The surface that this minibinder covered on VirB7, a putative type IV secretion system lipoprotein from Campylobacter, was made up of an alanine-rich helix, a neighbouring strand and loops carrying acidic residues, with phenylalanines contributing to a hydrophobic patch. The 87-residue binder laid the face of its β-sheet across it. All structures and outcomes here were computed, and none has been tested at the bench.

Target sequence: MKKIIFGASAALLLAGCGSNVDLVKDGVMEFDKSITVGDAIDNYKACKSVKWSEFTSTDKREVVEARCTLKDEYKSKYDISVEGSIELTIQFNINKDGETFEFRYAGISADGKETPDLGAEALAAIYANDDS

Starting binder sequence: MARAFSSGEFDIGGYELTAYRLSYGGDDFVLFVFSEKEREIAEEVKEELLREFREEGLEPRIKLYQSKDRAIIFLEPSSGFRFRRRR

Modelled complex:
């Protein structure tokens, strides 16, 4: 039959890929309804790749997270001398209605160390596709 | 604090523009979003915004983010900062 099929696997993959992840990726921020959150982040030119996940935070919020691995050419921009990857992390809270979301956090991390919260300014850079 | 986005049209330097509020961390930030066709005026709009605030004795933090396809002016309000003045 279908995937369901085996059902637990297909269902787990759907749950593992996350209805909250889809809610955010297919949603829009009110300041720019011409592009989805997913398209804005997935196509940010500073990102080599983007991985989406969801989790329940320690403060009991449902969180959707995009982890953007920055292209190597951007490592020096953040004054980080590292051999590993540098990631830009963007997070959204799912609101109590389960149908809307809001920006939660943006930050740079390397070697397990995170910078301070970049704040809402990071969204403007991403949505303008400005990597400078 | 008002978290509701207020979109409205403002006359900035002779351009009729829509401003959007983005609430984060207890502050409201204001964005002007420019399409590819509109992005050419973004620098002029930024300069006019800065001039208008300075006429009121304010020194706002205004940043222009841009690429070949888009531009966004990001206005960082100083705690309760308002720019709803019209000429």
């Amino acid at each position: 039959m279908k995937k369901i099929i085996f059902g637990a696997s297909a269902a787990l993959l759907l749950a593992g890929c996350g209805s909250n992840v889809d809610l955010v990726k297919d949603g829009v921020m009110e300041f720019d309804k011409s592009i989805t959150v997913g398209d804005a982040i997935d196509n940010y030119k500073a990102c080599k790749s983007v991985k989406w996940s969801e989790f329940t935070s320690t403060d009991k919020r449902e969180v959707v997270e995009a982890r953007c691995t920055l292209k190597d050419e951007y490592k020096s921009k953040y004054d980080i001398s590292v051999e590993g990857s540098i990631e830009l992390t963007i997070q959204f809270n799912i609101n109590k209605d389960g149908e809307t979301f809001e920006f939660r956090y943006a930050g740079i991390s390397a070697d397990g160390k995170e910078t301070p919260d970049l704040g809402a300014e990071a969204l403007a850079a991403i949505y303008a596709n400005d990597d400078s | 604090m008002a978290r509701a986005f207020s979109s409205g049209e403002f006359d900035i330097g002779g351009y009729e523009l829509t401003a959007y509020r983005l609430s984060y961390g207890g502050d409201d930030f204001v964005l002007f979003v420019f399409s590819e066709k509109e992005r050419e005026i973004a620098e002029e709009v930024k300069e006019e915004l800065l001039r208008e605030f300075r006429e009121e004795g304010l020194e706002p933090r205004i940043k222009l983010y841009q690429s070949k396809d888009r531009a966004i002016i990001f206005l960082e309000p100083s705690s309760g900062f308002r720019f709803r003045r019209r000429r």

The first mutant combined L22→M on the binder's second strand with R54→A on its helix. L22 only grazed target F31, A120 and L123, and R54 had no lasting contact. The pair was predicted to be neutral, so the starting sequence remained the working design. M22 settled against target F103 and A120, apparently adding little.

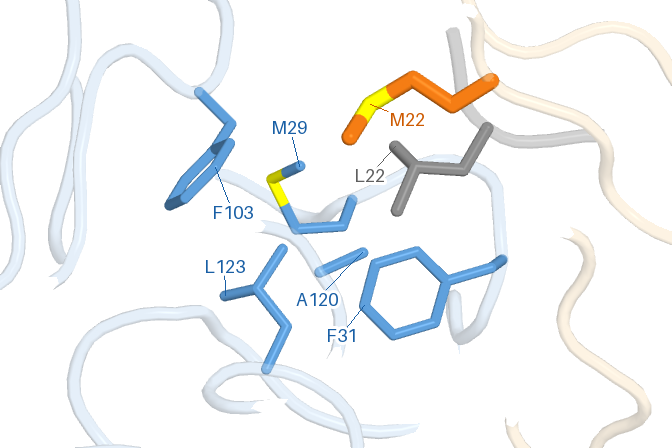
L22→M beside target F31, F103, A120 and L123, with the old side chain gray, the new one orange and target residues blue. Here and below, any dashes link polar atoms that lie close in one sampled model; only those that persist from model to model count as bonds in the text.

Next came A2→S and F5→W in the binder's N-terminal loop, where A2 was free of the target and F5 rested on target E30. Predicted binding was stronger, and both substitutions were carried forward. S2 only brushed target E102, whereas W5 spread across M29, E30 and F31. The broader indole seemed the likelier contributor, although the two changes were not separated.

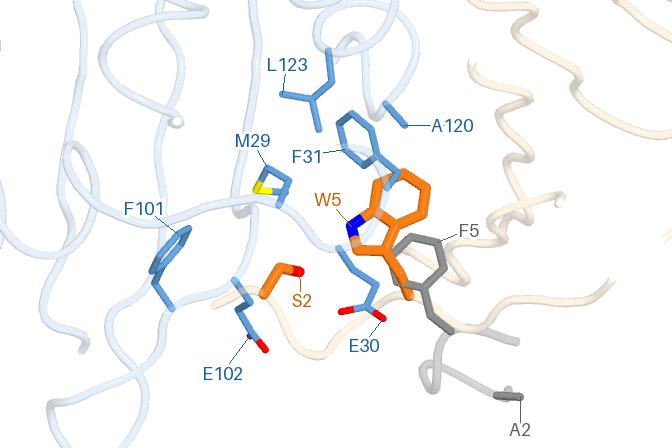
F5→W and A2→S near target M29, E30, F31 and E102, with the old binder laid onto the new pose.

L31→F, on the third strand, enlarged a side chain that touched target F31, while L64→R, on the fourth, replaced one that skimmed target D130. Predicted affinity was essentially unchanged, and neither was kept. The new phenylalanine also reached target A120, L123 and A124, but binder F74 lost A120, so one ring may simply have taken over from another. R64 found no partner.

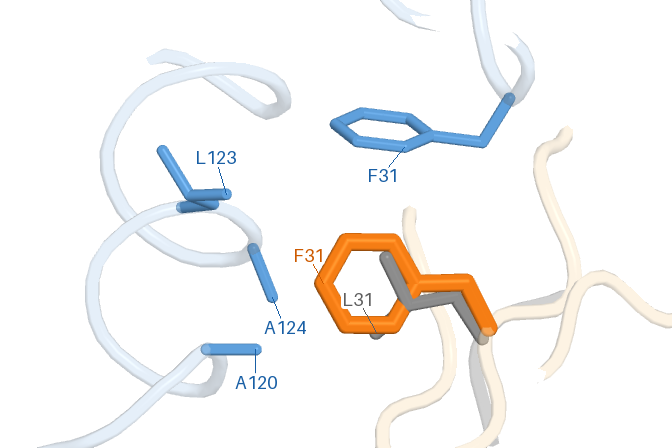
L31→F among target F31, A120, L123 and A124.

R61→V and I72→F altered the fourth and fifth strands. Binder R61 had formed a salt bridge with target E121, and I72 had fitted against A124, Y127 and A128 on the target helix. The result was a large predicted loss. V61 made no contact, and F72 traded target A124 for F31. The missing charge pair, a ring too bulky for that spot, or both could have been responsible.

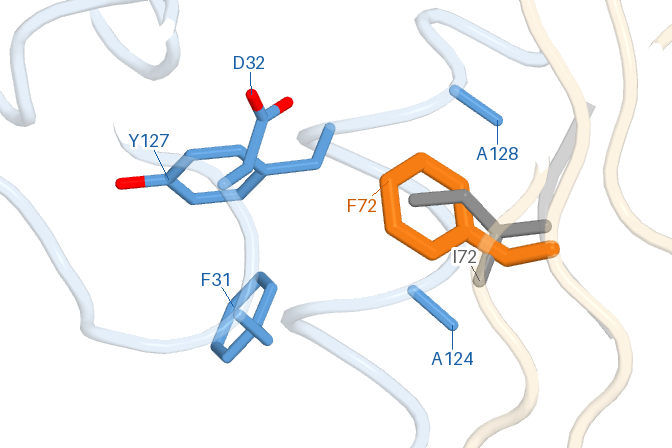
I72→F beside target F31, A124, Y127 and A128.

Another mutant paired L31→A with R61→D, changing the leucine on target F31 and the arginine on target E121. Predicted affinity decreased sharply. Neither new residue held a contact, and binder E76 now lay close to the like-charged target E121. Alanine probably left a hydrophobic gap, while aspartate made the binder more acidic opposite an acidic surface.

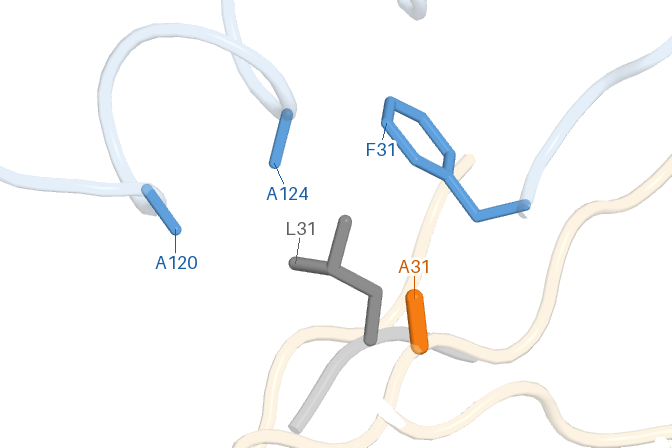
L31→A with target F31, A120 and A124.

S2→V was tested with R70→Y. S2 lay lightly against target E102; R70, on the fifth strand, paired with target D32, hydrogen-bonded to the Y127 backbone and touched A128. This mutant was predicted to be strongly deleterious. Y70 hydrogen-bonded to D32 and leaned on Y127 and A128, but the salt bridge and backbone bond were gone, plausibly a costly exchange. V2 made no contact, and binder W5 slipped off target E30 and F31.

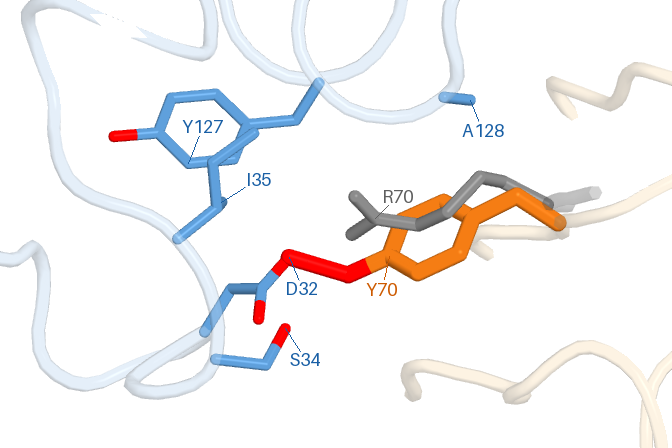
R70→Y near target D32, S34, Y127 and A128.

W5→H and V33→F both involved target F31, which the loop tryptophan covered along with M29 and E30, and which V33 met from the third strand. Predicted binding was much weaker. H5 barely reached E30, F33 gained no new partner, and binder Y20 lost its contact with E30. The smaller, more polar histidine probably buried less surface, though crowding by F33 could also have contributed.

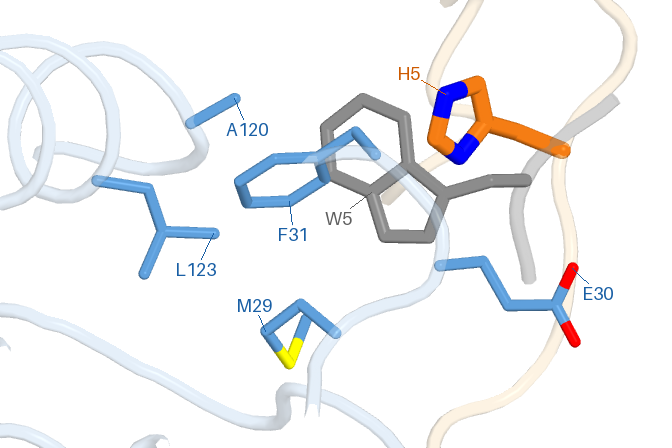
W5→H beside target M29, E30 and F31.

M1→L changed the binder's unengaged first residue, and Y20→W a second-strand tyrosine lying on target E30 and F31. There was no appreciable predicted gain or loss, and the working design stood. L1 picked up E30 and W20 kept the tyrosine's partners, suggesting that either aromatic ring could serve there.

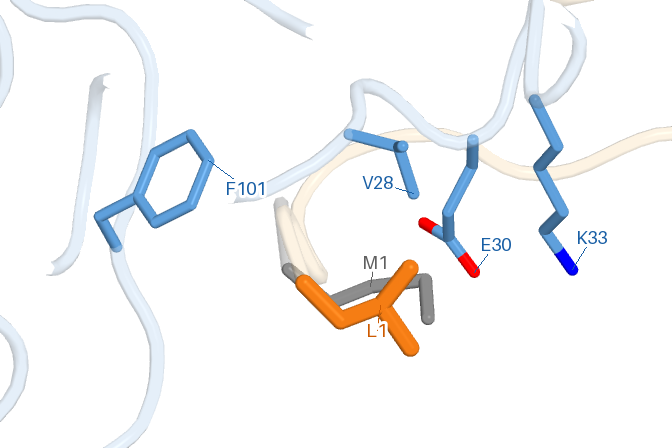
M1→L near target V28, E30, K33 and F101.

L22→I came with Y65→H. L22 was in marginal contact with target F103 and A120, while Y65, on the fourth strand, hydrogen-bonded to target E121 and lay across E121, A124, A125 and D130. Predicted affinity decreased. I22 only grazed A120, but H65 retained all the tyrosine's partners and added a hydrogen bond to D130, so the contacts did not readily explain the result.

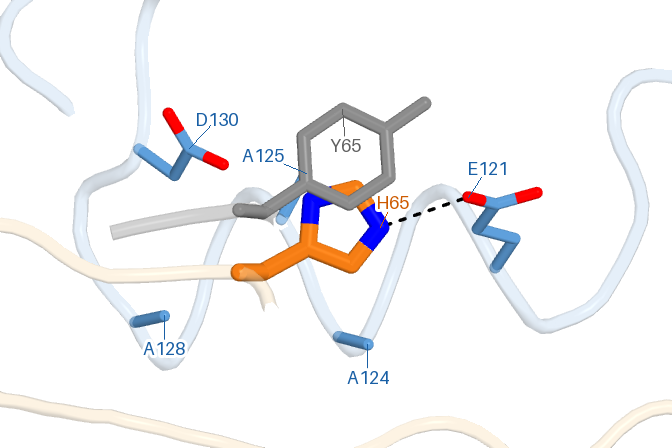
Y65→H against target E121, A124, A125 and D130.

M1→Q and Y24→L replaced the free terminal methionine and a second-strand tyrosine that hydrogen-bonded to target D117. Together they were predicted to be deleterious. Q1 stayed unengaged, and L24 touched target F103 and G119. A leucine side chain cannot hydrogen-bond, which suggested that nonpolar contact alone was a poor replacement here.

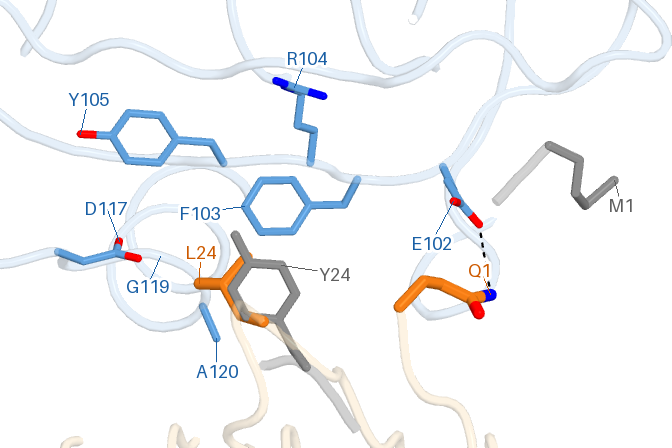
Y24→L and M1→Q with target F103, D117 and G119.

M1→Y and S2→Y put two rings at the binder's N terminus, where the old residues offered only a glancing contact from S2 to target E102. Predicted binding was weaker. Y2 now rested on E102 and Y1 brushed it. Those contacts gave no clear cause, though exposed aromatic rings may have suited this loop poorly.

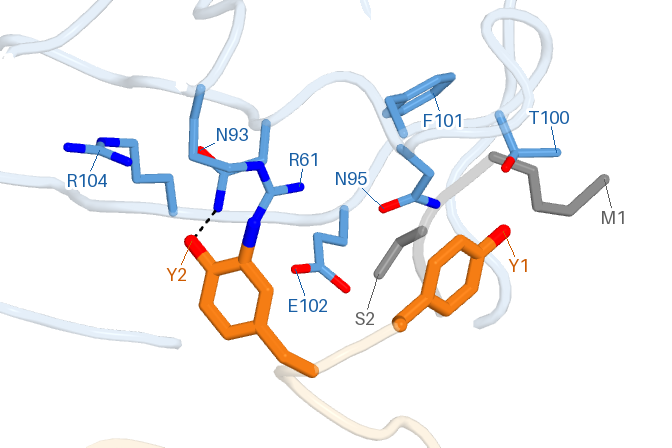
M1→Y and S2→Y near target T100, F101 and E102, with the old binder laid onto the new pose.

Y24→N was then combined with E76→N. Y24 had its hydrogen bond to target D117, and E76, on the fifth strand, had no steady partner. The mutant was predicted to be beneficial and became the working design. In a shifted pose, N24 touched target F103 and A106 and hydrogen-bonded to the backbones of A106 and P116. Binder F29 gained target F103 and L123, and L22 gained F31, while W5 released E30 and F31 and Y65 lost its hydrogen bond to E121. The short amide probably let the sheet settle differently against the target. N76 made no contact, but removing an acid near target E121 may also have helped.

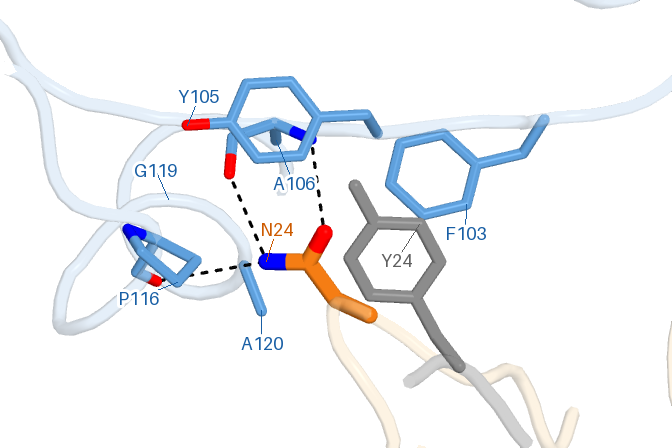
Y24→N beside target F103, A106 and P116, with the old binder laid onto the new pose.

F29→L and F53→L each exchanged a ring for leucine. F29, on the third strand, sat against target F103, A120 and L123; F53, on the binder's helix, did not engage the target. A large predicted loss followed. L29 kept only A120, and binder N24 lost its bond to target P116. Leucine was probably too small to span the patch, although L53, still out of contact, might have disturbed the binder's own fold.

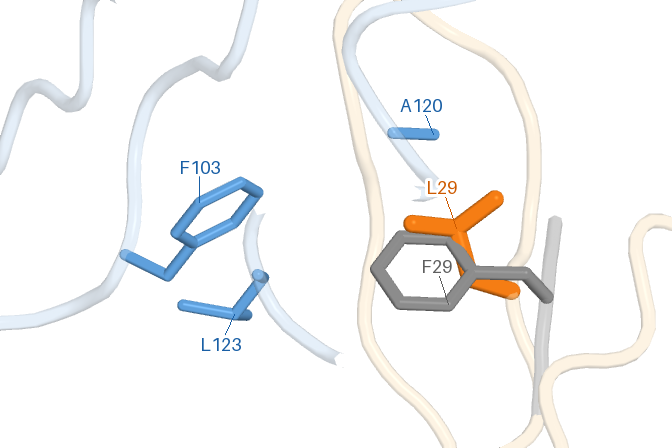
F29→L with target F103, A120 and L123.

F29→A and L31→R changed that same third-strand ring and the nearby leucine resting on target F31. Predicted affinity fell steeply. The binder could not be placed reliably, so no new contacts could be read. Removing a ring while introducing a charge presumably spoiled the hydrophobic centre of the interface.

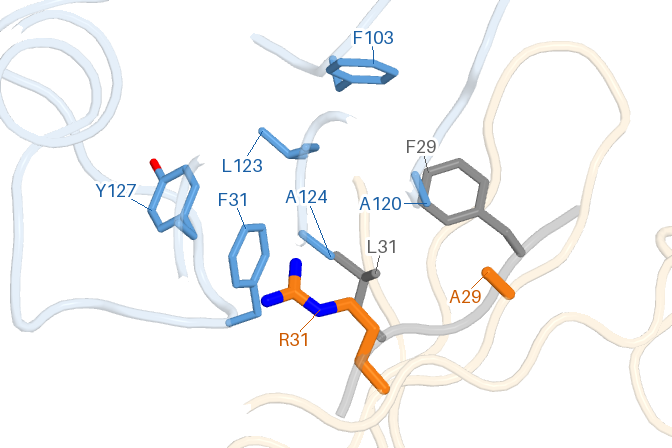
L31→R and F29→A with target F31, F103, A120 and L123.

M1→S and L58→V affected two binder loop residues without stable target contacts. They were predicted to be neutral and were not retained. Neither replacement engaged the target, consistent with both lying outside the interface.

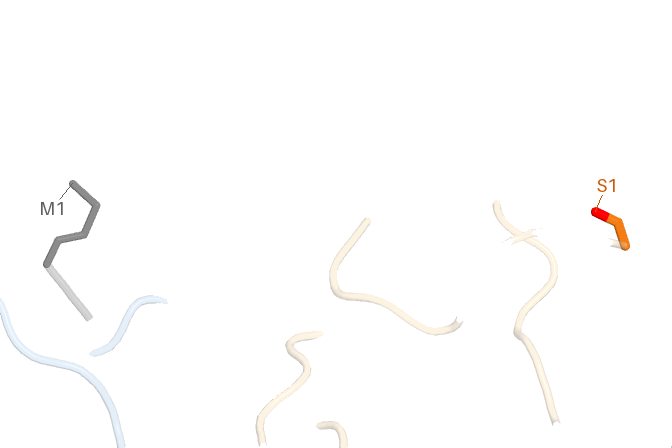
M1→S with the old binder laid onto the new pose and no target residue close enough to draw.

R3→E reversed a charge in the N-terminal loop, where R3 then had no steady partner, and F74→A trimmed a fifth-strand ring lying on target A120 and E121. Predicted binding was far weaker. E3 remained free, A74 only skimmed E121 and A124, and the pose shifted, costing binder N24 its bonds to the target backbone. The ring may have been holding the sheet in position over the helix.

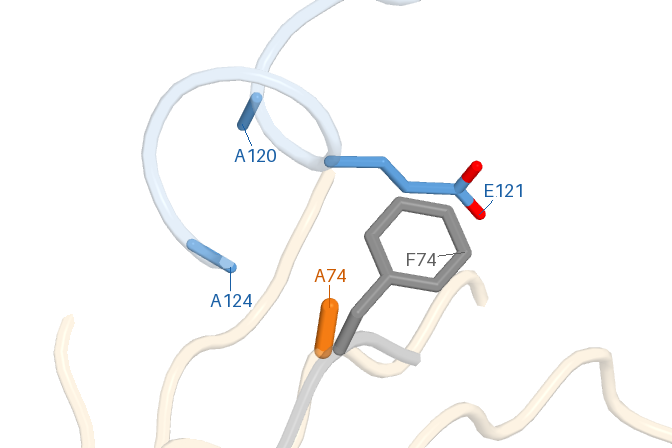
F74→A beside target A120, E121 and A124.

R3→E was also paired with M1→S, both at binder positions then clear of the target. Predicted affinity held about level, and the working design was kept. Neither new residue made contact, and binder N24 lost its packing on target A106 and its bond to P116 at no evident cost. This tolerance of E3 pointed to F74→A as the main cause of the preceding loss.

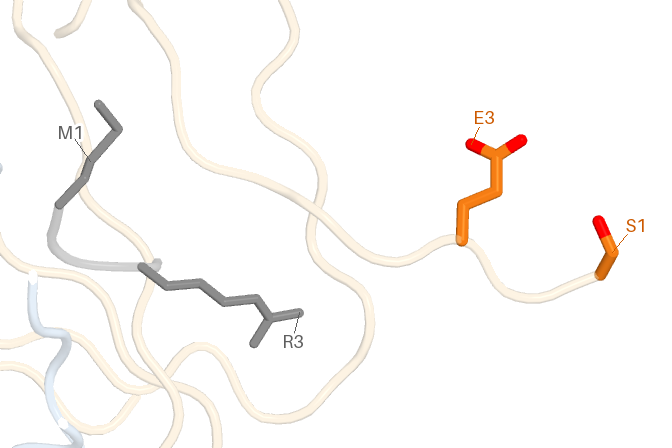
M1→S and R3→E with the old binder laid onto the new pose and no target residue near enough to draw.

N24→I replaced the asparagine that touched target F103 and A106 and bonded to the nearby backbone, while K63→R replaced a fourth-strand lysine salt-bridged to target E121. The outcome was a predicted loss. The pose moved, I24 retained only F103, R63 scarcely reached E121, and binder F29 lost target F103 and L123. As with leucine earlier, a nonpolar residue at position 24 seemed a poor fit, though the lost salt bridge could have shared the blame.

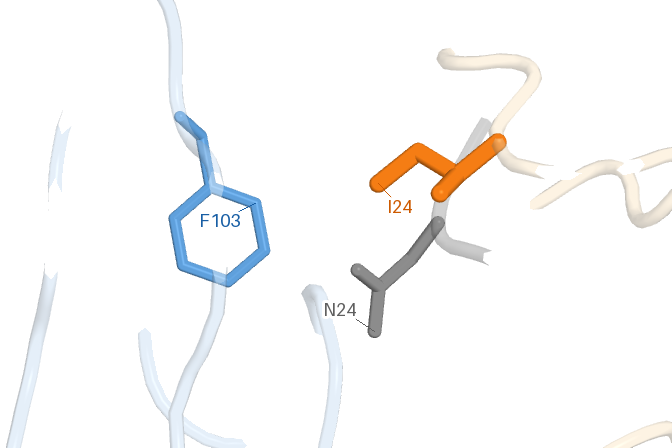
N24→I beside target F103, with the old binder laid onto the new pose.

The best design overall carried A2→S, F5→W, Y24→N and E76→N. Its predicted binding was much stronger than that of the starting design, and its interface was modelled with confidence.

Final binder sequence: MSRAWSSGEFDIGGYELTAYRLSNGGDDFVLFVFSEKEREIAEEVKEELLREFREEGLEPRIKLYQSKDRAIIFLNPSSGFRFRRRR

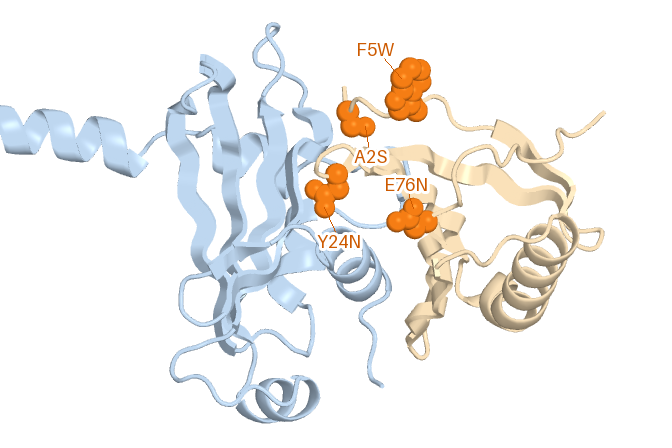
The whole final complex, with the target pale blue, the binder pale orange and side chains that differ from the start as orange spheres.

Taken together, the predictions favored a sheet with a hydrophobic centre and polar edges. Binder Y20, L22, L31 and V33 gathered around target F31. Phenylalanine was preferred at binder position 29, spanning target F103, A120 and L123, and at position 74, over A120 and E121, while binder Y65 and I72 covered more of the helix. At the edges, the favored arrangement had a small hydrogen-bonding residue at binder position 24, binder R61 and K63 opposite target E121, binder R70 opposite target D32, and perhaps an uncharged residue at position 76. Tryptophan at binder position 5 accompanied an early predicted gain but was absent from the final interface.

Because substitutions came in pairs, most individual assignments remained inferences. The changes to avoid, on these predictions, were shrinking binder F29, L31 or F74, putting charge into the hydrophobic centre, removing the basic residues facing target acids, and making position 24 aliphatic. Extra bulk was tolerated at binder positions 20 and 31 without predicted benefit, and accompanied large predicted losses at 33 and 72.